Substitutions in a nanobody designed against a glutaredoxin domain-containing protein

The target is a glutaredoxin domain-containing protein: MKKVTIYALSTCLWCKKSKKYFEGKKIPFEAVDYDKQDDARQEEMMEEMRGAGCTGSFPFIKIGGACVQGYDPAEFEKLLGEK

Starting nanobody (both chains are numbered sequentially as shown): DVQLVESGGGLVQAGGSLRLSCAASGFDDDYDSYYWGRQAPGKGREWVSGIRGGSGRTAYASSVKGRFTISRDNAKNTLYLQMNNLKPEDTALYYCVKRTFTDDPDTYHVEVIEYWGQGTQVTVSS

Computed backbone of the complex, before any changes:
Amino acid sequence: MKKVTIYALSTCLWCKKSKKYFEGKKIPFEAVDYDKQDDARQEEMMEEMRGAGCTGSFPFIKIGGACVQGYDPAEFEKLLGEK
Amino acid sequence: DVQLVESGGGLVQAGGSLRLSCAASGFDDDYDSYYWGRQAPGKGREWVSGIRGGSGRTAYASSVKGRFTISRDNAKNTLYLQMNNLKPEDTALYYCVKRTFTDDPDTYHVEVIEYWGQGTQVTVSS
């Protein structure tokens, strides 16, 4: 079972659509709204995003250690199906 | 064009002080956030201190809290880092970064864009 993590902006349409995707598929995920965090937490999140090697964009989504740039249901399905 | 130019680095003995400046040009938006980072030879980049656009709230890495002070002069569009009680471990290339968010219509994401200065060297001798 793969862990799903979403860093989002609370007002971002594509972030909302991504959360809805995982909710609708009944896939557990952790979501953190970057824009609602204090400065220290925001920098930790940015450092993690840079360290993951994918683009700096919201939603920042990790599925089993692989990252996805933005709202991309096809890529979500692909990564969720890998062993 | 966005340009960030750092200055104020140099060689200083342990216990000393330096004040770094970062002059920003291009576009002048008080909503953008700025931070200072540093990178010592052979090490990864380290976030040092930031100042949030809009609110002006500041934050510091634990390694520099109480010794470093970030500030911004909006009239001069210049970011400062006052560094006191410097230690050899503070030796690094110090750079300023501007962070902005771009929400393009018809995209599937909001892009985080960072603009980086070339840096100014700080060397602290023991």
């Amino acid at each position: 079972m793969k862990k799903v993590t979403i860093y989002a902006l609370s007002t971002c349409l594509w972030c909302k659509k991504s959360k809805k995707y995982f909710e609708g598929k009944k896939i557990p995920f952790e979501a953190v709204d970057y824009d609602k965090q204090d400065d220290a937490r925001q920098e930790e999140m940015m450092e993690e995003m840079r360290g993951a090697g994918c683009t700096g964009s919201f939603p920042f989504i990790k599925i089993g250690g692989a990252c996805v740039q933005g709202y991309d249901p096809a890529e979500f399905e692909k990564l969720l199906g890998e062993k | 064009d966005v340009q960030l130019v750092e200055s104020g680095g140099g060689l200083v003995q342990a216990g000393g002080s330096l004040r770094l400046s970062c002059a920003a040009s291009g576009f002048d938006d008080d909503y953008d956030s700025y931070y200072w980072g540093r990178q010592a030879p052979g090490k990864g980049r380290e976030w040092v201190s930031g100042i949030r656009g809009g609110s002006g709230r500041t934050a510091y890495a634990s390694s520099v809290k109480g010794r470093f002070t970030i500030s911004r002069d909006n009239a001069k569009n210049t970011l400062y880092l006052q560094m006191n009680n410097l230690k050899p471990e503070d030796t690094a290339l110090y750079y300023c970064v501007k962070r902005t968010f771009t929400d393009d219509p018809d995209t599937y994401h909001v892009e985080v864009i960072e603009y980086w200065g070339q840096g100014t060297q700080v060397t602290v001798s023991s």

Nothing was measured in the laboratory; all structures and effects on binding are computed predictions.

Mutant 1 carries E111→P in CDR3 of the nanobody, where the glutamate only grazes target G56 and S57. The substitution is predicted to be tolerated, with no clear gain, and the starting design remains the parent sequence. Proline makes the same marginal contact, while binder F101 gains contact with target L9 and binder H109 a hydrogen bond to target S57. The side chain at 111 probably contributes little.

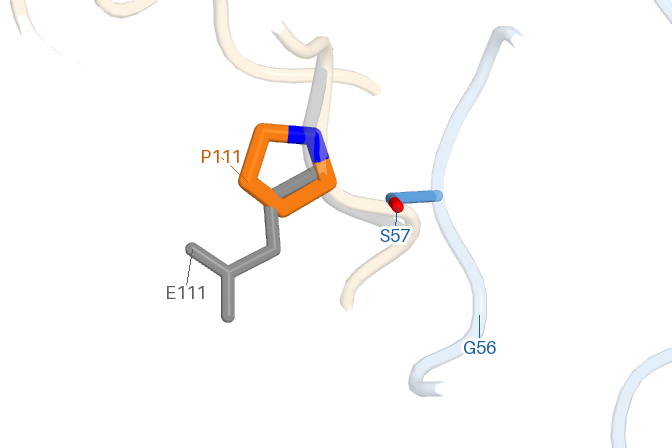
E111→P beside target G56 and S57, with the old side chain in gray, the new one in orange and target residues in blue. The close-ups each come from a single predicted structure, whose polar contacts are dashed; the discussion ignores those that don't recur across predictions.

Mutant 2 combines T58→L in CDR2 with V110→L and V112→A in CDR3. T58 lightly brushes target D39. V110 rests against target L9 and C12 and forms a main-chain hydrogen bond with F58, while V112 contacts target M46, G56 and F58 and pairs its backbone with that of G56. Computed binding goes down, and the parent sequence is kept. No reliable complex is predicted, so new contacts cannot be described. Reshaping one valine and shortening the other may loosen the nonpolar fit around these backbone bonds, but the three effects cannot be separated.

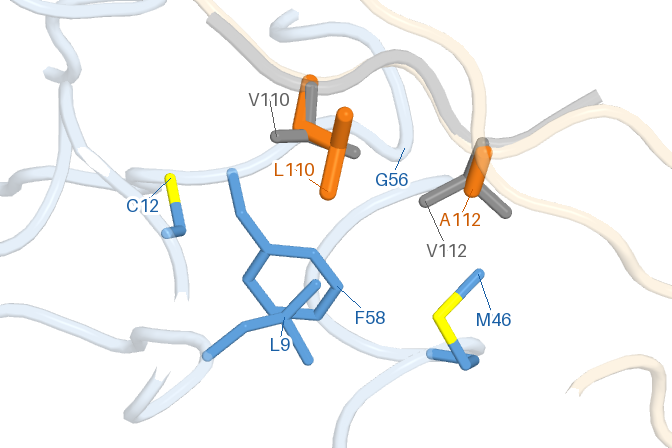
V110→L and V112→A with target L9, C12, M46, G56 and F58.

Mutant 3 introduces Y108→P in CDR3. The tyrosine lies against target W14 and Y71 and shares a backbone hydrogen bond with Y71. The change is predicted to be advantageous and enters the parent sequence. Proline keeps the same contacts, which therefore do not explain the gain. A less bulky nonpolar side chain may fit more easily beside the two aromatic residues.

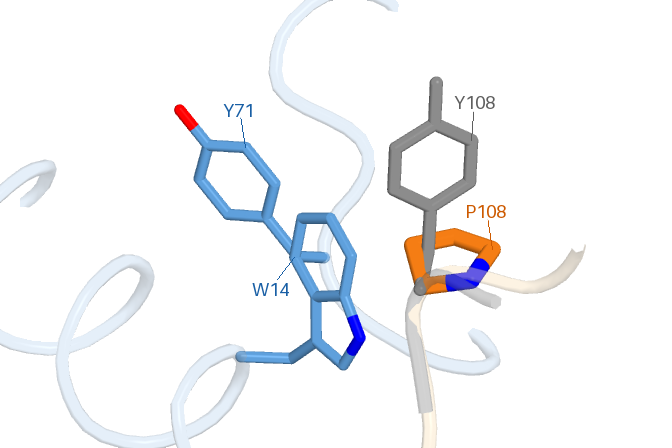
Y108→P with target W14 and Y71.

Mutant 4 carries S33→K in CDR1, with T107→K and V110→I in CDR3. S33 has no persistent target contact, T107 makes a backbone hydrogen bond to target W14, and V110 meets target L9, C12 and F58. Computed binding goes up, and all three are carried forward. K33 forms a salt bridge with target D39 and a hydrogen bond to Q42, while K107 and I110 keep their predecessors' contacts. The new charge pair and fuller packing by isoleucine are both plausible contributors, although neither is isolated.

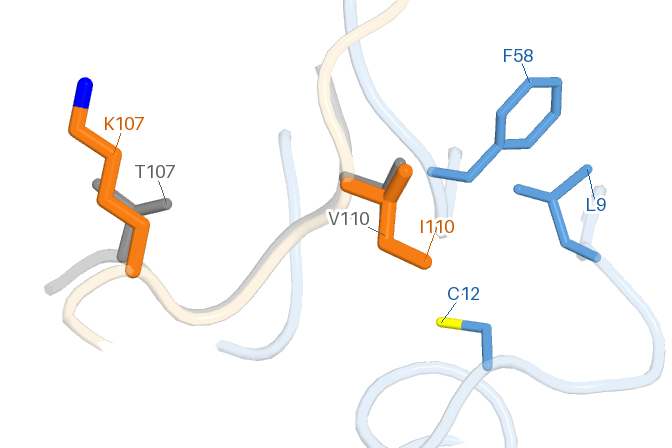
V110→I and T107→K, shown with target L9, C12 and F58.

Mutant 5 pairs R57→Y in CDR2 with I110→P. R57 makes no consistent contact, whereas I110 touches target L9 and C12 and bonds to the backbone of F58. The pair is predicted to be severely damaging and is discarded. The nanobody can no longer be placed with confidence. Proline lacks an amide hydrogen and restricts the backbone, so it may disrupt the pairing with target F58, though R57→Y could also contribute.

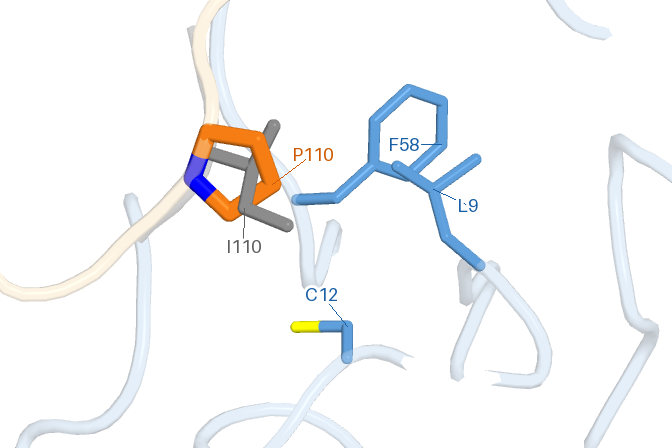
I110→P with target L9, C12 and F58.

Mutant 6 has the single substitution R99→K in CDR3. The arginine hydrogen-bonds to target Y34, forms a salt bridge with E43 and leans on M46, close to the like charge of target R50. Computed binding goes down sharply, so R99 stays. The mutant yields no dependable bound structure. Because lysine preserves the charge, the loss suggests that arginine's reach and broad guanidinium group are needed to engage several partners at once.

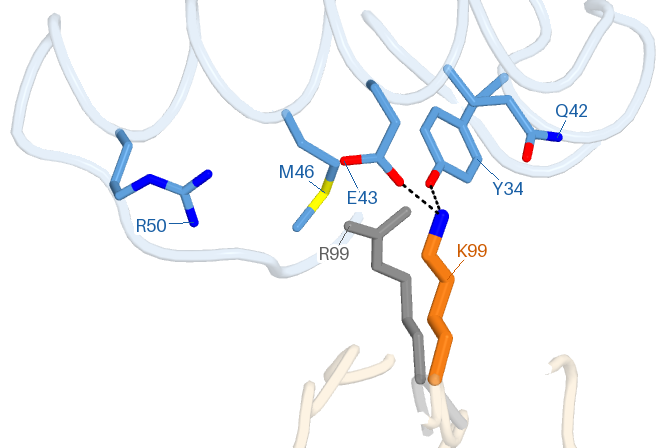
R99→K among target Y34, Q42, E43, M46 and R50.

Mutant 7 carries H109→I and V112→Q in CDR3. H109 sits against target S57, and V112 contacts target G56 and F58 while bonding to the G56 backbone. Together they are predicted to be highly damaging, and neither is retained. The bound arrangement is too uncertain to interpret. A polar glutamine may be poorly suited to the surface of target F58, but the loss of the histidine could matter too.

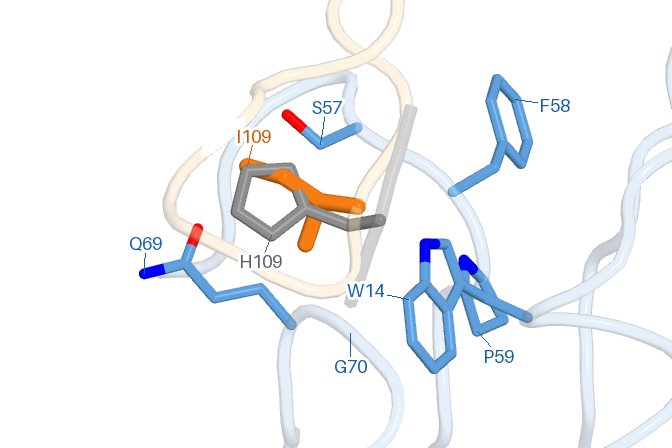
H109→I with target S57, Q69 and neighboring residues.

Mutant 8 introduces K33→N, replacing the lysine that pairs with target D39 and hydrogen-bonds to Q42. Computed binding is essentially unchanged, and the parent sequence keeps K33. Asparagine makes no lasting contact, and binder R52 loses its hydrogen bond to the backbone of target Q37. The lysine's interactions appear dispensable in this background, perhaps because such polar contacts gain little over contact with water.

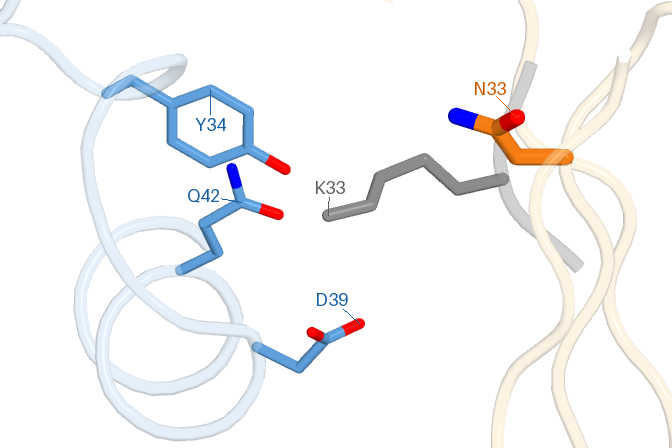
K33→N near target Y34, D39 and Q42.

Mutant 9 combines R52→N in CDR2 with E111→T. R52 bonds to the backbone of target Q37 and forms a salt bridge with D39, while E111 skims target G56 and S57. The pair is predicted to be tolerated but brings no advantage and is not adopted. N52 loses the arginine's contacts, and T111 remains peripheral. Binder R57 now pairs with target D39, and binder H109 touches and hydrogen-bonds to target Q69, which may compensate for the loss.

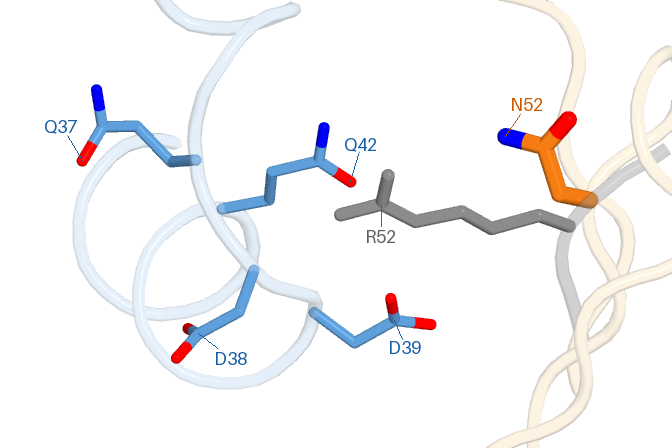
R52→N near target Q37, D38, D39 and Q42.

Mutant 10 carries P108→M, at the proline that contacts target W14 and Y71 and bonds to the Y71 backbone. Computed binding holds about level, leaving P108 in place. Methionine preserves these contacts. Target W14 loses its hydrogen bond with binder K107 but gains one with binder D103, along with contact from I110, and binder H109 bonds to target S57. Since flexible methionine does as well as proline, the earlier gain at 108 probably owes more to removing tyrosine than to stiffening the loop.

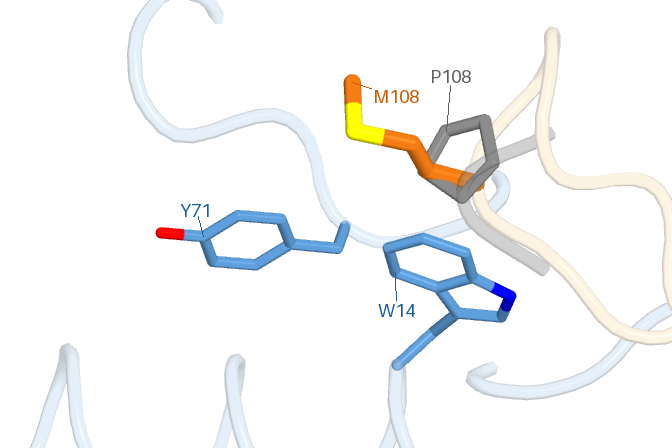
P108→M with target W14 and Y71.

Mutant 11 carries D29→S in CDR1 and G53→A in CDR2, at positions with no regular target contact. This combination is predicted to be advantageous and becomes the parent sequence. Neither new residue engages the target, but binder Y31 now touches target L9 and bonds to the backbone of T11, and binder H109 reaches target Q69. The benefit seems indirect, possibly through a shift in the loops or in how the nanobody sits, and cannot be assigned to either substitution.

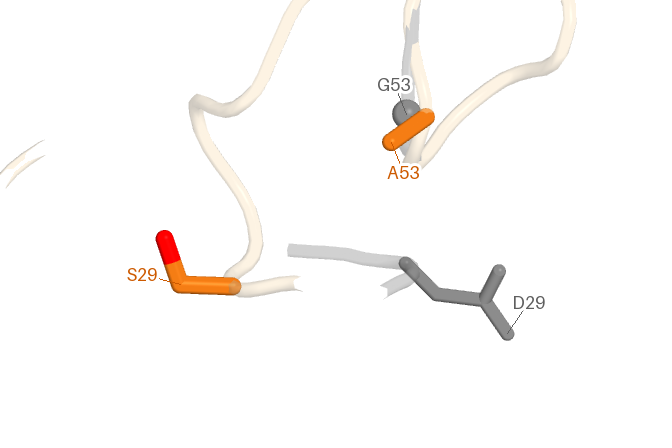
D29→S and G53→A, with the old binder laid onto the new pose and no target residue close enough to draw.

Mutant 12 pairs G54→A in CDR2 with H109→R. G54 has no stable contact, and H109 lies against target S57 and Q69. Computed binding goes up, and both join the parent sequence. A54 still makes no stable contact and R109 has the same partners as the histidine, so the contacts offer no clear explanation. Either a less flexible CDR2 or a better fit of the long polar arginine could contribute.

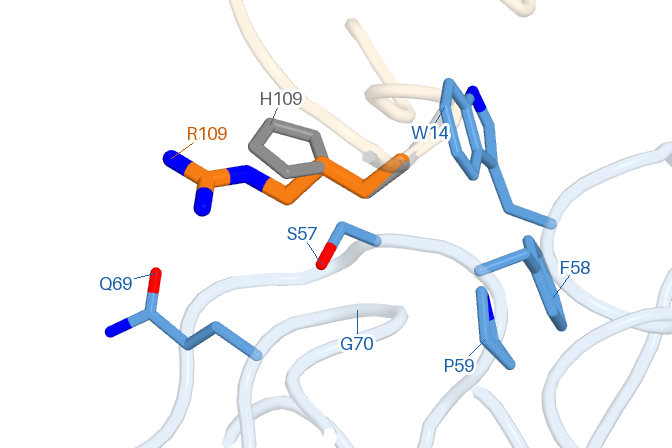
H109→R with target S57, Q69 and neighboring residues.

Mutant 13 introduces I110→L alone, where isoleucine contacts target L9 and C12 and pairs with the F58 backbone. The exchange is predicted to be damaging, and I110 is retained. Leucine keeps the backbone bond and the contact with target L9 but loses C12. The site appears to prefer branching at the β-carbon, which valine and isoleucine share, in line with the losses in the earlier mutants that included leucine or proline here.

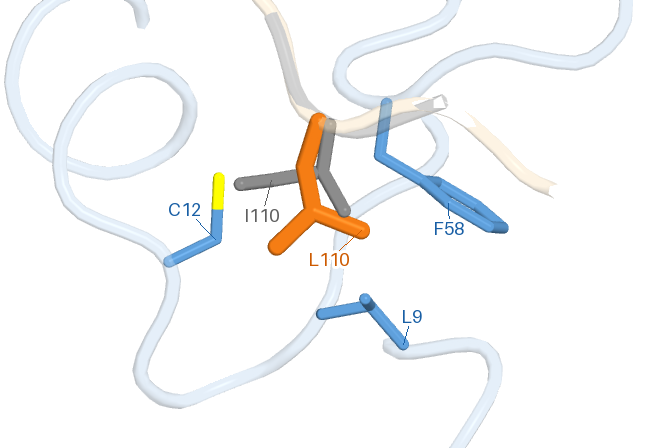
I110→L with target L9, C12 and F58.

Mutant 14 carries Y31→R and K33→N in CDR1. In the current parent sequence, Y31 rests on target L9 and D35 and hydrogen-bonds to T11, while K33 forms salt bridges with target D39 and E43 and bonds to Q42. Computed binding goes down, and the pair is dropped. R31 keeps only the bond to target T11, and N33 makes no sustained contact. Binder R52 loses its bond to target Q37, and binder R45 approaches the like-charged target R50. The earlier tolerance of K33→N points toward the loss of the tyrosine ring, although K33 has since gained a partner and may now matter more.

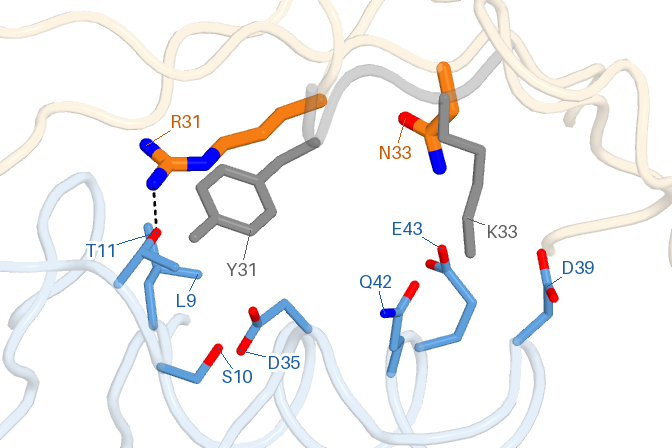
Y31→R and K33→N with target L9, T11, D35, D39, Q42 and E43.

Mutant 15 combines F101→Y and R109→L in CDR3. F101 nestles against target L9, Y34 and F58, and R109 contacts target S57 and Q69. The mutant is predicted to be strongly damaging to binding, so the parent sequence stands. Y101 still touches target Y34 and F58 and adds a hydrogen bond to Y34, but loses L9. L109 keeps the arginine's partners and adds target G70. The hydroxyl may displace the ring from a nonpolar site, or position 109 may prefer a polar residue; this mutant cannot distinguish the two.

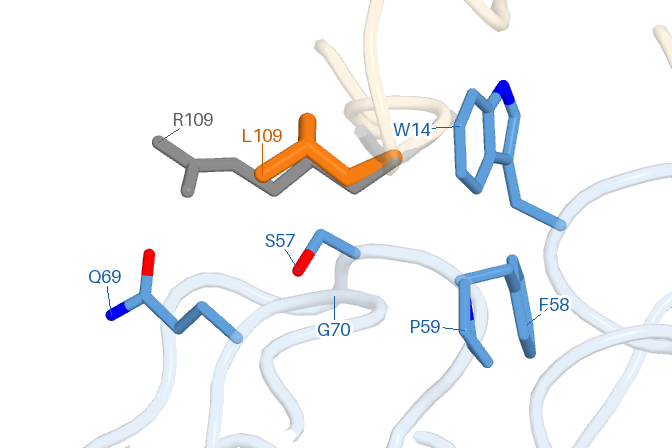
R109→L with target S57, Q69, G70 and neighboring residues.

Mutant 16 carries F101→P and V112→F. F101 contacts target L9, Y34 and F58, and V112 contacts target M46, G56 and F58, with a backbone bond to G56. Computed binding goes down steeply, and neither is kept. P101 no longer engages the target, while F112 retains the backbone bond and packing against target M46 and F58, but not against G56. Binder Y31 loses contact with target L9 and D35, binder R99 loses its bond to target Y34, and binder R45 nears target R50. Removing one ring and adding another may unsettle the surrounding interface, with the share of each unknown.

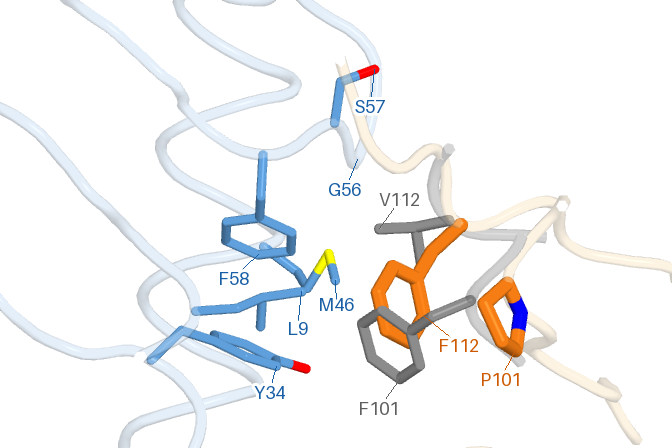
F101→P and V112→F with target L9, Y34, M46, G56, S57 and F58.

The best design is mutant 12, which carries D29→S, S33→K, G53→A, G54→A, T107→K, Y108→P, H109→R and V110→I. Its interface is modelled with confidence, and its predicted binding is far better than that of the starting nanobody.

Final sequence: DVQLVESGGGLVQAGGSLRLSCAASGFDSDYDKYYWGRQAPGKGREWVSGIRAASGRTAYASSVKGRFTISRDNAKNTLYLQMNNLKPEDTALYYCVKRTFTDDPDKPRIEVIEYWGQGTQVTVSS

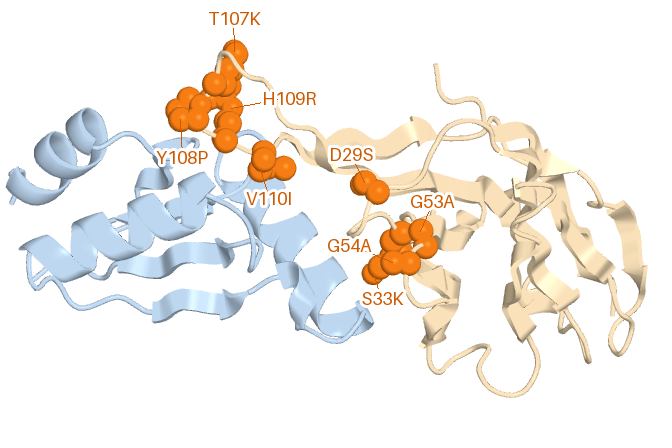
The final complex, with the target in pale blue, the binder in pale orange and side chains that differ from the start as orange spheres.

Against this target, the predictions favor a CDR3 that makes backbone hydrogen bonds from binder positions 108, 110 and 112 to target Y71, F58 and G56, respectively. Along this stretch they favor proline or methionine over tyrosine at 108 and a β-branched residue at 110. They also favor keeping binder V112 and F101 against the nonpolar surface around target F58, and binder Y31 against target L9, although these three were changed only in combination. Binder position 99 calls for arginine, which spans target Y34, E43 and M46. Histidine and arginine are both accommodated at 109, and the small residues at 29, 53 and 54 may help indirectly.

Binder K33 and R52 complement target D39, though each could be replaced without predicted loss in one background, and position 111 is permissive. The salt bridge from binder E114 to target R50 was never varied. The predictions argue most directly against lysine at 99 and leucine at 110. With less certainty, they also disfavor proline at 110, tyrosine or proline at 101, arginine at 31, aliphatic residues at 109, and smaller, polar or bulkier replacements for valine at 112.